# Reshaping a minibinder against an Ixodes antigen 5 protein

The binder covered a stretch of β-strand, with its flanking loops and helical surface, on a putative antigen 5 protein from Ixodes ticks.

Target sequence, possibly one domain of the protein: MLDWHNYYRRQRATPPLRYNYNLQAWAQQWAERLALYDVIEHRPPQPDPYNRMGENIYWMTLTKPNFVPSEREVTTLWYNEIHKYNYRNPWYSPQTSHFTQMVWKATTLVGCGYARSHYSGTTYVVCNYWPQGNIHGEFANNVR

Starting minibinder, 91 residues: DDFDDFDDDDEVLLVRQRYRHGDDIYVVRAYVEVDEDDGTALVYARYRVETEDDDEFKSPGYRMPYEDFDEDAVLAANHLVQQVFADILSQ

Folding the sequences together gives this model.
């Protein structure tokens, strides 16, 4: 996950992220929660300072045995939202929020986890970020 | 004369996913219909709030080559469901 994030950040002239194992532990717990209930939702608000943690969620429903989406596939799906991003009027959109978080200049840390639902066969990948991106009014300074 | 209107049996459910937005859970189902004569498949979705039976909506679909059915149709269905959720959230 880290290497592909940093590949895409380099394409946006943006400093690399560093990996963080506390963020990984948070992301892993949430991925397991999503897989348990098969409902996509962001983590509810957390107490300070964890309320400033960003979050991207990937999911894919495939029935192939032992399917694990590649790190390239996950990050490319998120990054390709760039084609919907309006650089002339930079703003939050659910259609571009994964891309903008991946390349958010002020974000310095990432950690990711994944889990598969035994019921649906859906694989969930969660990445958590610090400090959070996608802050209203800050897109022009953080998404290149 | 117009019995072609009843081909609902041709659709195959590929992906079903649930998304919580506020107090509501949206359910999206993506289907494929194969057109063997054209050598294509139509991928489309239906969605509703889980507790509201009357508010089912159909997304715009898109076509793909029939020979790519096994993997490409499933991947397309997953991506379509994700796009539908993004559209719902953009209201």
């Amino acid at each position: 996950m880290l290497d592909w994030h940093n590949y895409y950040r380099r394409q946006r002239a943006t400093p690399p992220l560093r990996y963080n194992y506390n963020l990984q532990a948070w992301a892993q717990q949430w991925a397991e929660r999503l897989a348990l209930y098969d409902v996509i939702e962001h983590r509810p608000p957390q107490p300070d300072p964890y309320n400033r943690m960003g979050e991207n969620i990937y999911w894919m429903t495939l029935t192939k045995p032992n399917f694990v989406p590649s790190e390239r596939e996950v990050t490319t799906l998120w990054y390709n939202e760039i084609h919907k991003y309006n650089y002339r009027n930079p703003w939050y959109s659910p259609q571009t929020s994964h891309f903008t978080q991946m390349v958010w200049k002020a974000t310095t840390l990432v950690g990711c986890g994944y889990a598969r639902s035994h019921y649906s066969g859906t694989t969930y990948v969660v990445c958590n970020y610090w400090p959070q991106g996608n802050i209203h009014g800050e897109f022009a300074n953080n998404v290149r | 004369d117009d019995f072609d209107d009843f081909d609902d049996d041709d659709e195959v459910l590929l992906v079903r996913q649930r998304y919580r937005h506020g107090d509501d859970i949206y359910v999206v189902r993506a289907y494929v219909e194969v057109d063997e004569d054209d050598g294509t498949a139509l991928v489309y979705a239906r969605y509703r709030v889980e507790t509201e039976d009357d508010d089912e909506f159909k997304s715009p679909g898109y076509r793909m080559p029939y020979e790519d059915f096994d993997e490409d149709a499933v991947l397309a269905a997953n991506h379509l469901v994700q796009q539908v959720f993004a559209d719902i959230l953009s209201q």

The binder's first strand ran alongside a target loop, pairing its backbone with Ile40. Its first helix lay across target Trp59, Met60 and Thr61 and reached Pro94 and Gln95 in another loop. Each trial mutated the best design so far, called the template. All structures and binding effects here are computed estimates that only experiments could confirm.

## 1. Gln82His

The modelled interface improved with Gln82His, in the binder's helix. Glutamine had rested against target Trp59 and hydrogen-bonded to its backbone. Histidine kept those interactions and also reached target Tyr58 and Leu77, suggesting that a flat, polar ring filled the site more fully. Nearby, binder His79 gained a hydrogen bond to target Glu73, while binder Asn78 switched its bond from the target's Thr61 backbone to Tyr58. His82 was carried forward.

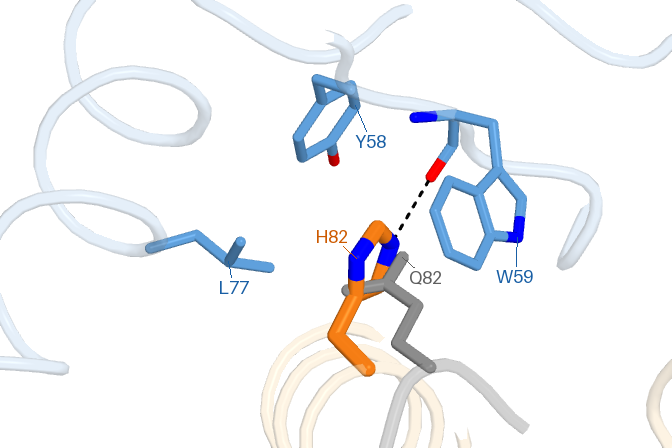
Gln82His, with the old side chain in gray, the new one in orange, and target Tyr58, Trp59 and Leu77 in blue. Each close-up shows one of several predicted models, with close polar atoms joined by dashes; the text counts only contacts that most of the models share.

## 2. Glu11Asp, Val81Ser and Phe85Tyr

Glu11Asp in the strand, with Val81Ser and Phe85Tyr in the helix, had a positive predicted effect. Ser81 hydrogen-bonded to target Trp59, where the template's valine had made no lasting contact. Tyr85 kept the phenylalanine's contact with Trp59 and added target Ile40, while position 11 stayed out of the interface. Binder Gln83 also gained hydrogen bonds to target Lys84 and Gln95. A better fit around Trp59 seemed plausible, although no single mutation could be credited. All three entered the template.

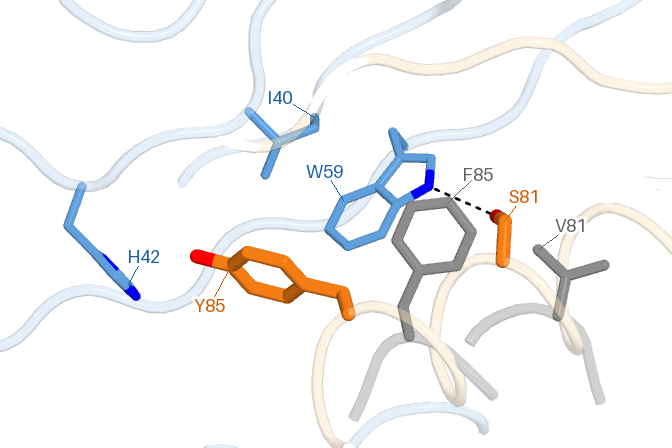
Phe85Tyr and Val81Ser beside target Ile40, His42 and Trp59.

## 3. His82Val

With His82Val, the modelled interface deteriorated. Valine still touched target Trp59, but its short hydrocarbon side chain could not bond to the backbone and no longer reached Tyr58 or Leu77. The neighbouring bond from binder Ser81 to Trp59 disappeared too. The site appeared to reward both reach and polarity, and His82 stayed.

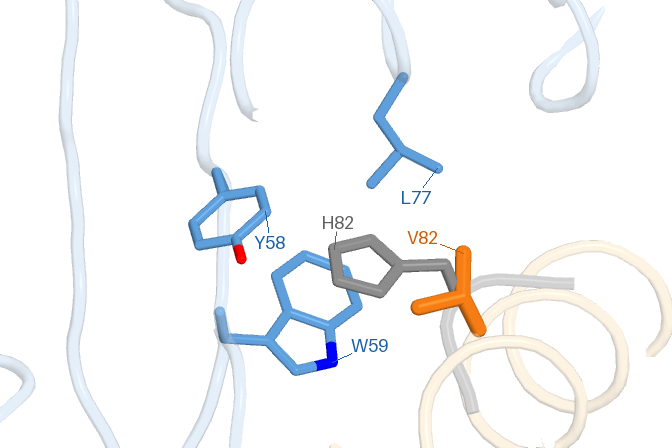
His82Val with target Tyr58, Trp59 and Leu77.

## 4. Arg18Tyr, Leu75Asn and Ala86Thr

The strand mutation Arg18Tyr came with Leu75Asn and Ala86Thr in the helix, and the predicted effect was strongly negative. Tyr18 preserved arginine's contact with target Val39 and its backbone pairing with Ile40. Asn75 only grazed target Met60, whereas leucine had also brushed Glu73. Thr86 lay against target Pro94 and Gln95 but lacked alanine's backbone hydrogen bond to Gln95. Polarity at 75 or branching at 86 may have hurt, but the contributions could not be separated.

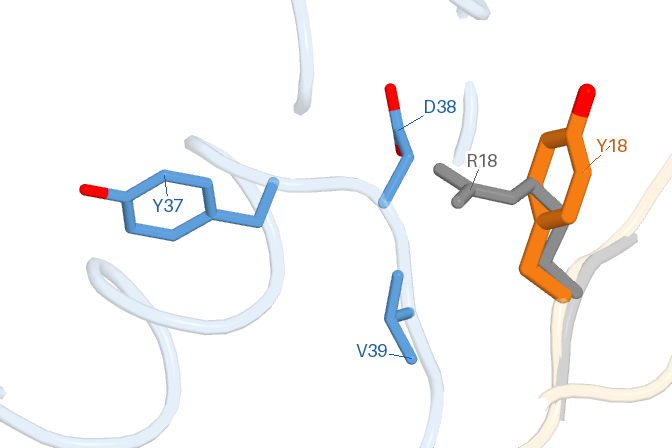
Arg18Tyr near target Tyr37, Asp38 and Val39.

## 5. Tyr19Ile, Ser81Val and His82Gln

Combining Tyr19Ile in the strand with the reversions Ser81Val and His82Gln made the modelled interface deteriorate. Ile19 held on to target Ile40 but lost tyrosine's contact with Trp59. Val81 replaced a hydrogen bond to that tryptophan with nonpolar contact, and Gln82 kept the bond to its backbone while giving up target Tyr58 and Leu77. This agreed with the earlier preference for His82, although any of the three could have contributed.

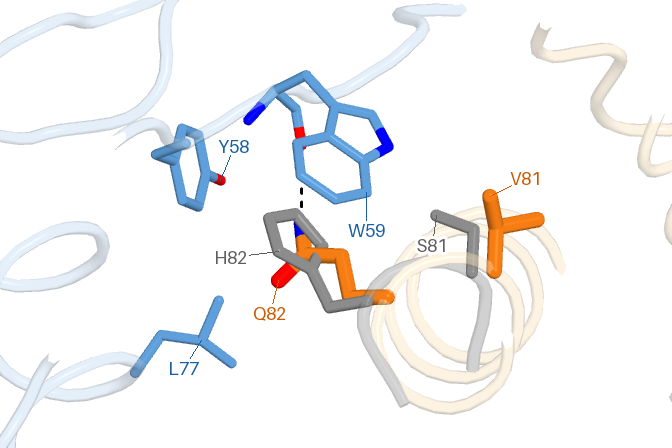
His82Gln and Ser81Val with target Tyr58, Trp59 and Leu77.

## 6. Val74Ala

The predicted effect of Val74Ala, in the helix, was neutral. Valine had only skimmed target Thr61, and alanine made no persistent contact, so there was apparently little to lose. The template kept valine.

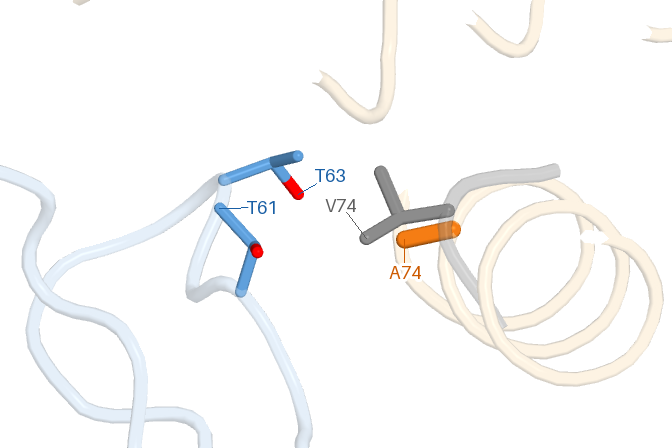
Val74Ala near target Thr61 and Thr63.

## 7. Asn78Met

The modelled interface deteriorated sharply with the helix mutation Asn78Met. Asparagine had leaned on target Met60 while hydrogen-bonding to the backbone of Thr61. Methionine touched target Trp59 and Met60 but had no amide to make that bond, and binder His79 and Gln83 lost their hydrogen bonds to the target as well. Hydrophobic contact seemed a poor substitute for a compact polar partner beside the target's strand.

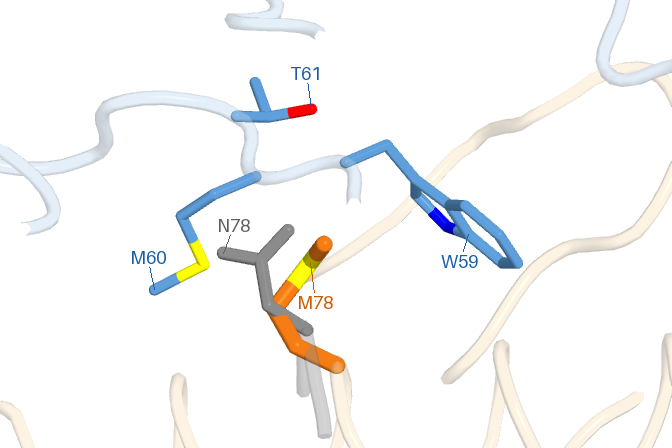
Asn78Met against target Trp59, Met60 and Thr61.

## 8. Tyr85Leu

Tyr85Leu left the modelled interface about as favorable as before. Leucine lost tyrosine's contact with target Ile40 but still covered Trp59, suggesting that hydrophobic contact with the tryptophan mattered more here than a ring or hydroxyl. Tyr85 remained in the template.

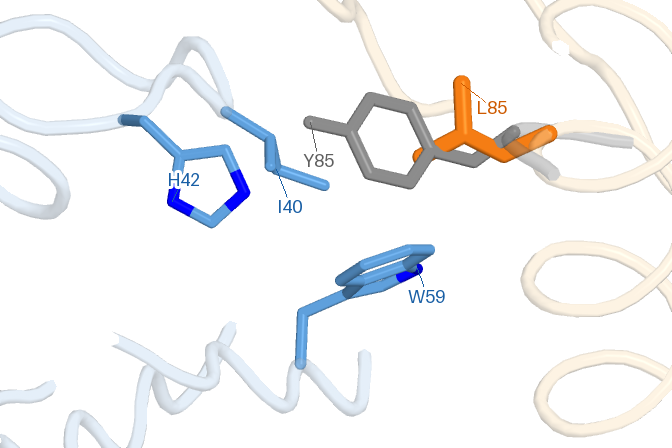
Tyr85Leu beside target Ile40, His42 and Trp59.

## 9. Leu75Ala

Shortening a helix side chain with Leu75Ala had a negative predicted effect. Leucine's glancing contacts with target Met60 and Glu73 vanished, along with the hydrogen bonds from binder His79 and Gln83 to the target. Bulk at position 75 may have helped seat the helix despite making little direct contact.

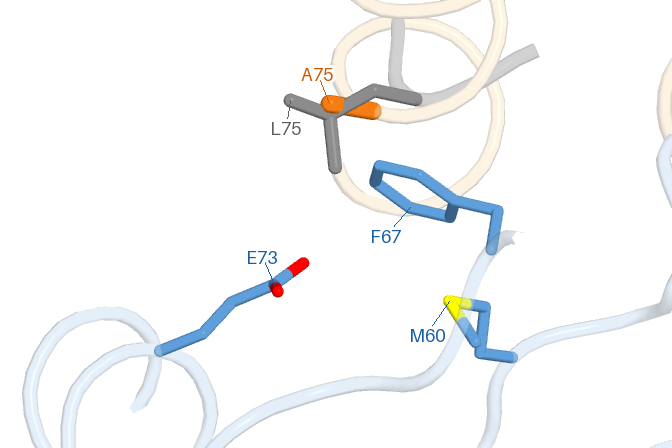
Leu75Ala with target Met60, Phe67 and Glu73.

## 10. Glu71Pro

Glu71Pro, early in the helix, caused the modelled interface to deteriorate. Neither residue contacted the target consistently in this comparison, so the contacts did not explain the result. Proline restricts the backbone and lacks an amide hydrogen, and may have disturbed the helix.

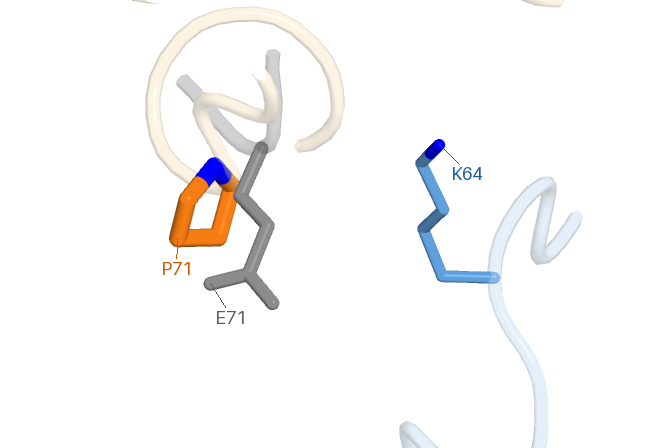
Glu71Pro near target Lys64.

## 11. Ser81Trp

For Ser81Trp, the predicted effect was negative. Serine's hydrogen bond to target Trp59 was lost, and the much larger indole found no stable partner on the target. Binder Gln17 and Tyr19 also stopped resting against Trp59, hinting that bulk here disrupted the way the strand and helix met around that residue.

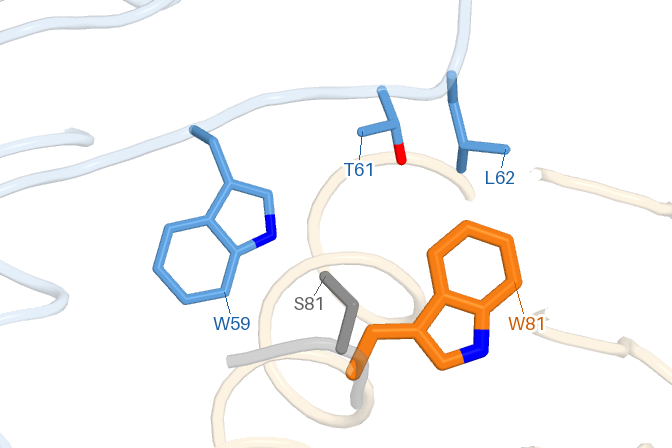
Ser81Trp with target Trp59, Thr61 and Leu62.

## 12. Leu75Met

Leu75Met had essentially no predicted effect. Methionine settled more fully against target Met60 and Glu73 than leucine had, without an evident benefit. Taken with the alanine result, this suggested that either sizeable hydrophobic side chain was sufficient. Leu75 was retained.

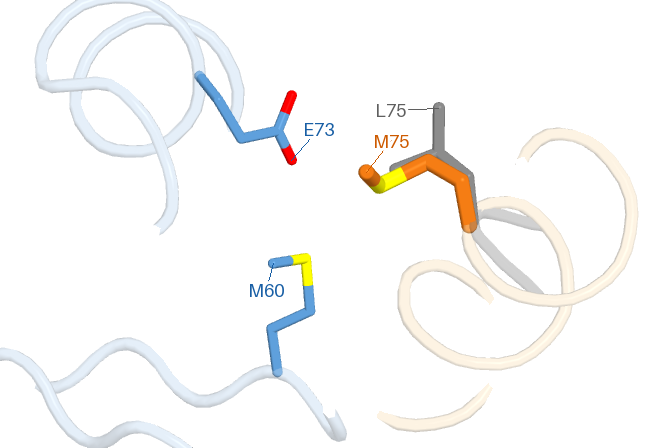
Leu75Met beside target Met60 and Glu73.

## 13. Asn78Ala, Ala86Lys and Leu89Met

The modelled interface deteriorated when Asn78Ala, Ala86Lys and Leu89Met were made together in the helix. Ala78 still touched target Met60 but lost the bond to the Thr61 backbone. Lys86 preserved alanine's interactions with target Gln95, adding contact with Pro94 and a salt bridge to target Glu81. Met89 met Pro94 just as leucine had. Loss of the Asn78 amide was a plausible cause, though not isolated here, and the new charge pair did not rescue the combination.

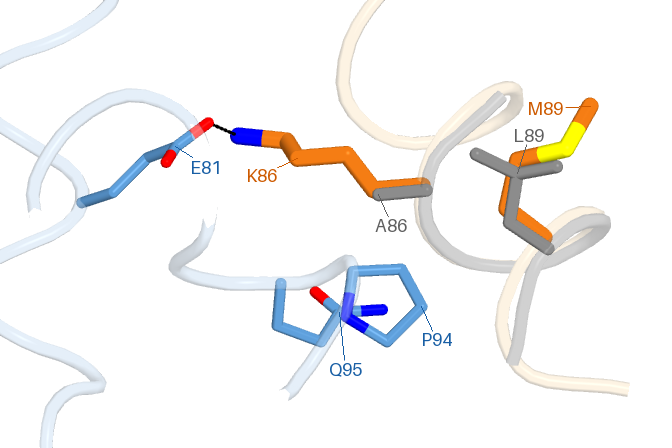
Ala86Lys and Leu89Met with target Glu81, Pro94 and Gln95.

## 14. Tyr85Trp

With Tyr85Trp, the predicted effect was neutral. The larger ring contacted target Ile40 and Trp59, as tyrosine had. Position 85 thus seemed to accept large hydrophobic side chains of quite different shapes, and the template was unchanged.

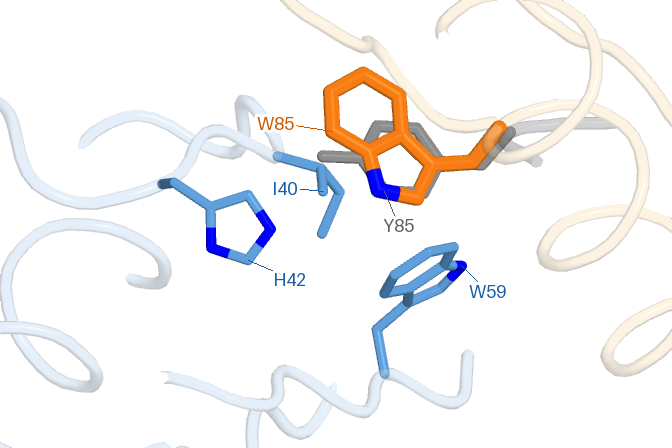
Tyr85Trp beside target Ile40, His42 and Trp59.

## 15. Ala86Ile

Ala86Ile, toward the end of the helix, produced a negative predicted effect. Isoleucine touched target Pro94 as well as Gln95, but Gln95 lost its hydrogen bonds to the binder's backbone at 86 and to binder Asp87 and Ser90. Threonine had also lost that backbone bond. Both residues are β-branched and less suited to a helix than alanine, so they may have fitted poorly against this loop.

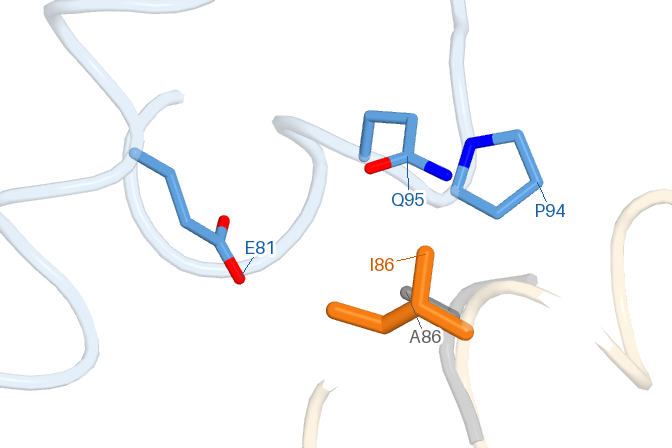
Ala86Ile near target Glu81, Pro94 and Gln95.

## 16. Val15Phe

Val15Phe, in the strand, improved the modelled interface. Valine had scarcely reached target Thr61, whereas phenylalanine lay against it. The longer, flat side chain probably filled space beside the target's strand, enough to offset the loss of packing between binder Gln17 and target Trp59. Phe15 joined the template.

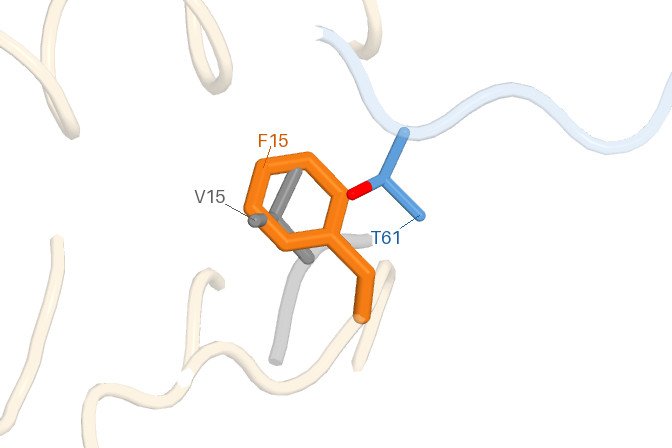
Val15Phe beside target Thr61.

## 17. Asn78His, Gln83Asn and Asp87Glu

Together, the helix mutations Asn78His, Gln83Asn and Asp87Glu had a strongly negative predicted effect. His78 stayed against target Met60 but bonded to Tyr58 and the Trp59 backbone instead of the Thr61 backbone. The shorter Asn83 kept its bond to target Lys84 and lost Gln95, and Glu87 also let go of Gln95. Elsewhere, the salt bridge from binder Glu71 to target Lys64 and the bond from binder His79 to target Glu73 disappeared. A ring at 78 may have displaced the helix, but its share of the loss was uncertain.

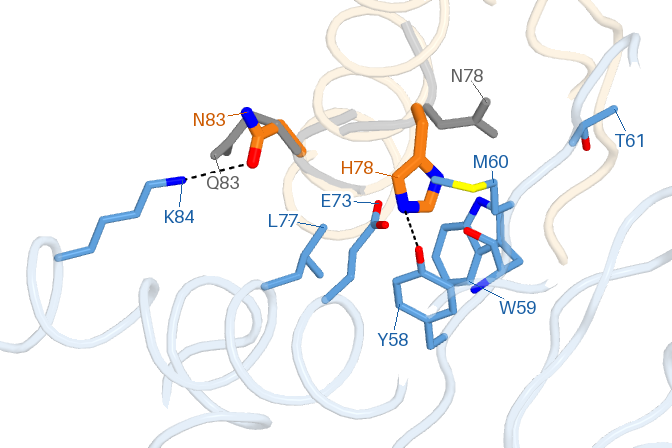
Asn78His and Gln83Asn with target Tyr58, Trp59, Met60, Thr61, Glu73, Leu77 and Lys84.

## 18. Asp87Met

The modelled interface neither improved nor deteriorated with Asp87Met. Methionine gave up aspartate's hydrogen bond to target Gln95 and found no replacement. The bonds from binder Gln83 to target Lys84 and Gln95 went too, as did that from the binder's Ala86 backbone. This polar network therefore looked dispensable, and its loss alone probably did not explain the earlier setbacks. Asp87 stayed in the template.

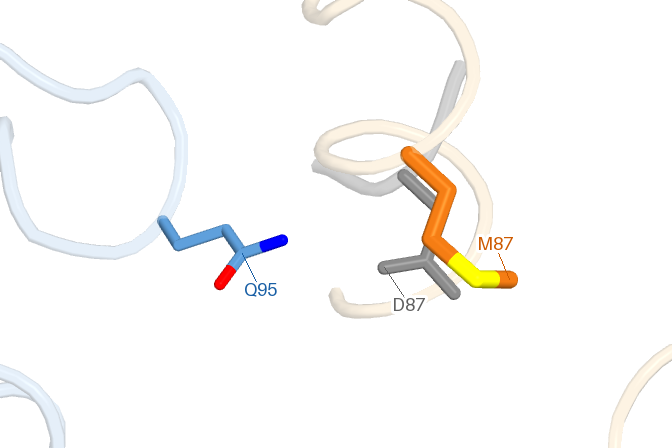
Asp87Met near target Gln95.

## 19. Leu75Met

Made on the template containing Phe15, Leu75Met had a neutral predicted effect. Methionine turned leucine's light touch on target Met60 into fuller contact, but as before, closer packing here appeared to add little. The mutation was not carried forward.

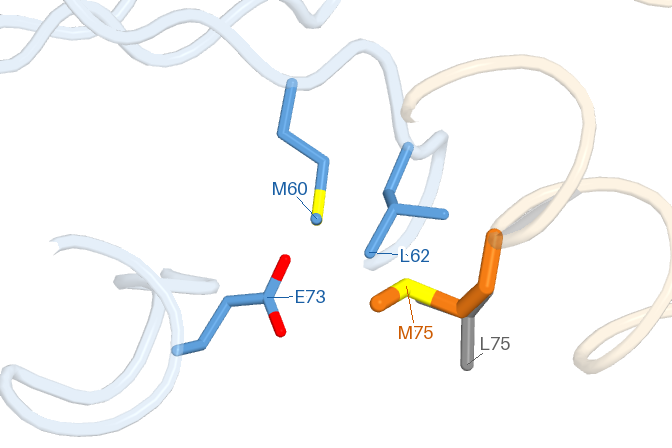
Leu75Met with target Met60, Leu62 and Glu73.

## What this target wants from a binder

The best design came from trial 16 and carried Glu11Asp, Val15Phe, Val81Ser, Gln82His and Phe85Tyr. Its interface was confidently modelled and greatly improved over the start.

Final sequence: DDFDDFDDDDDVLLFRQRYRHGDDIYVVRAYVEVDEDDGTALVYARYRVETEDDDEFKSPGYRMPYEDFDEDAVLAANHLSHQVYADILSQ

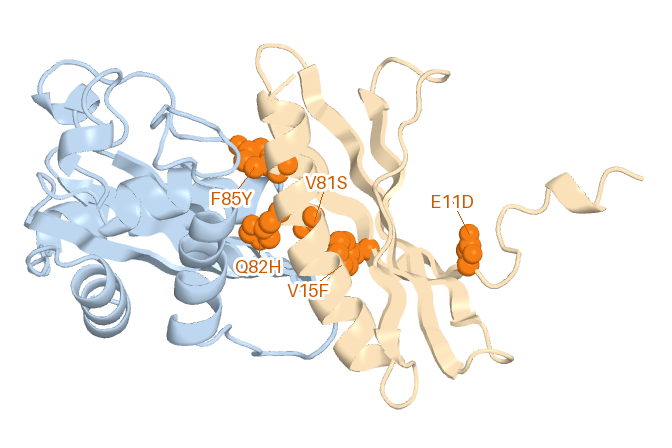
The whole final complex, with the target in pale blue, the binder in pale orange, and side chains that differ from the start as orange spheres.

The predictions favored a binder that surrounded target Trp59 and offered polar partners to the backbone of its strand. Binder Asn78 and His82 had the clearest support: the amide bonded to the target's Thr61 backbone, while the imidazole bonded to the Trp59 backbone and touched Tyr58 and Leu77. Around them, the models favored a small polar serine at binder position 81, phenylalanine at 15, and leucine or methionine at 75. Tyrosine, leucine and tryptophan served about equally at 85.

Along the binder's strand, Arg18 and Arg20 paired with the backbone of target Ile40, Tyr19 lay against Ile40 and Trp59, and Arg20 formed a salt bridge with target Glu41, although none was tested alone. At the far end of the helix, the predictions favored alanine at 86 beside target Gln95, while position 87 tolerated methionine.

The predictions argued against purely hydrophobic replacements at binder positions 78 and 82, a bulky ring at 81, β-branching at 86, truncation at 75 and proline at 71. Extra contact alone was an unreliable guide, and the models preferred side chains that added it while preserving the polar fit along the target's strand.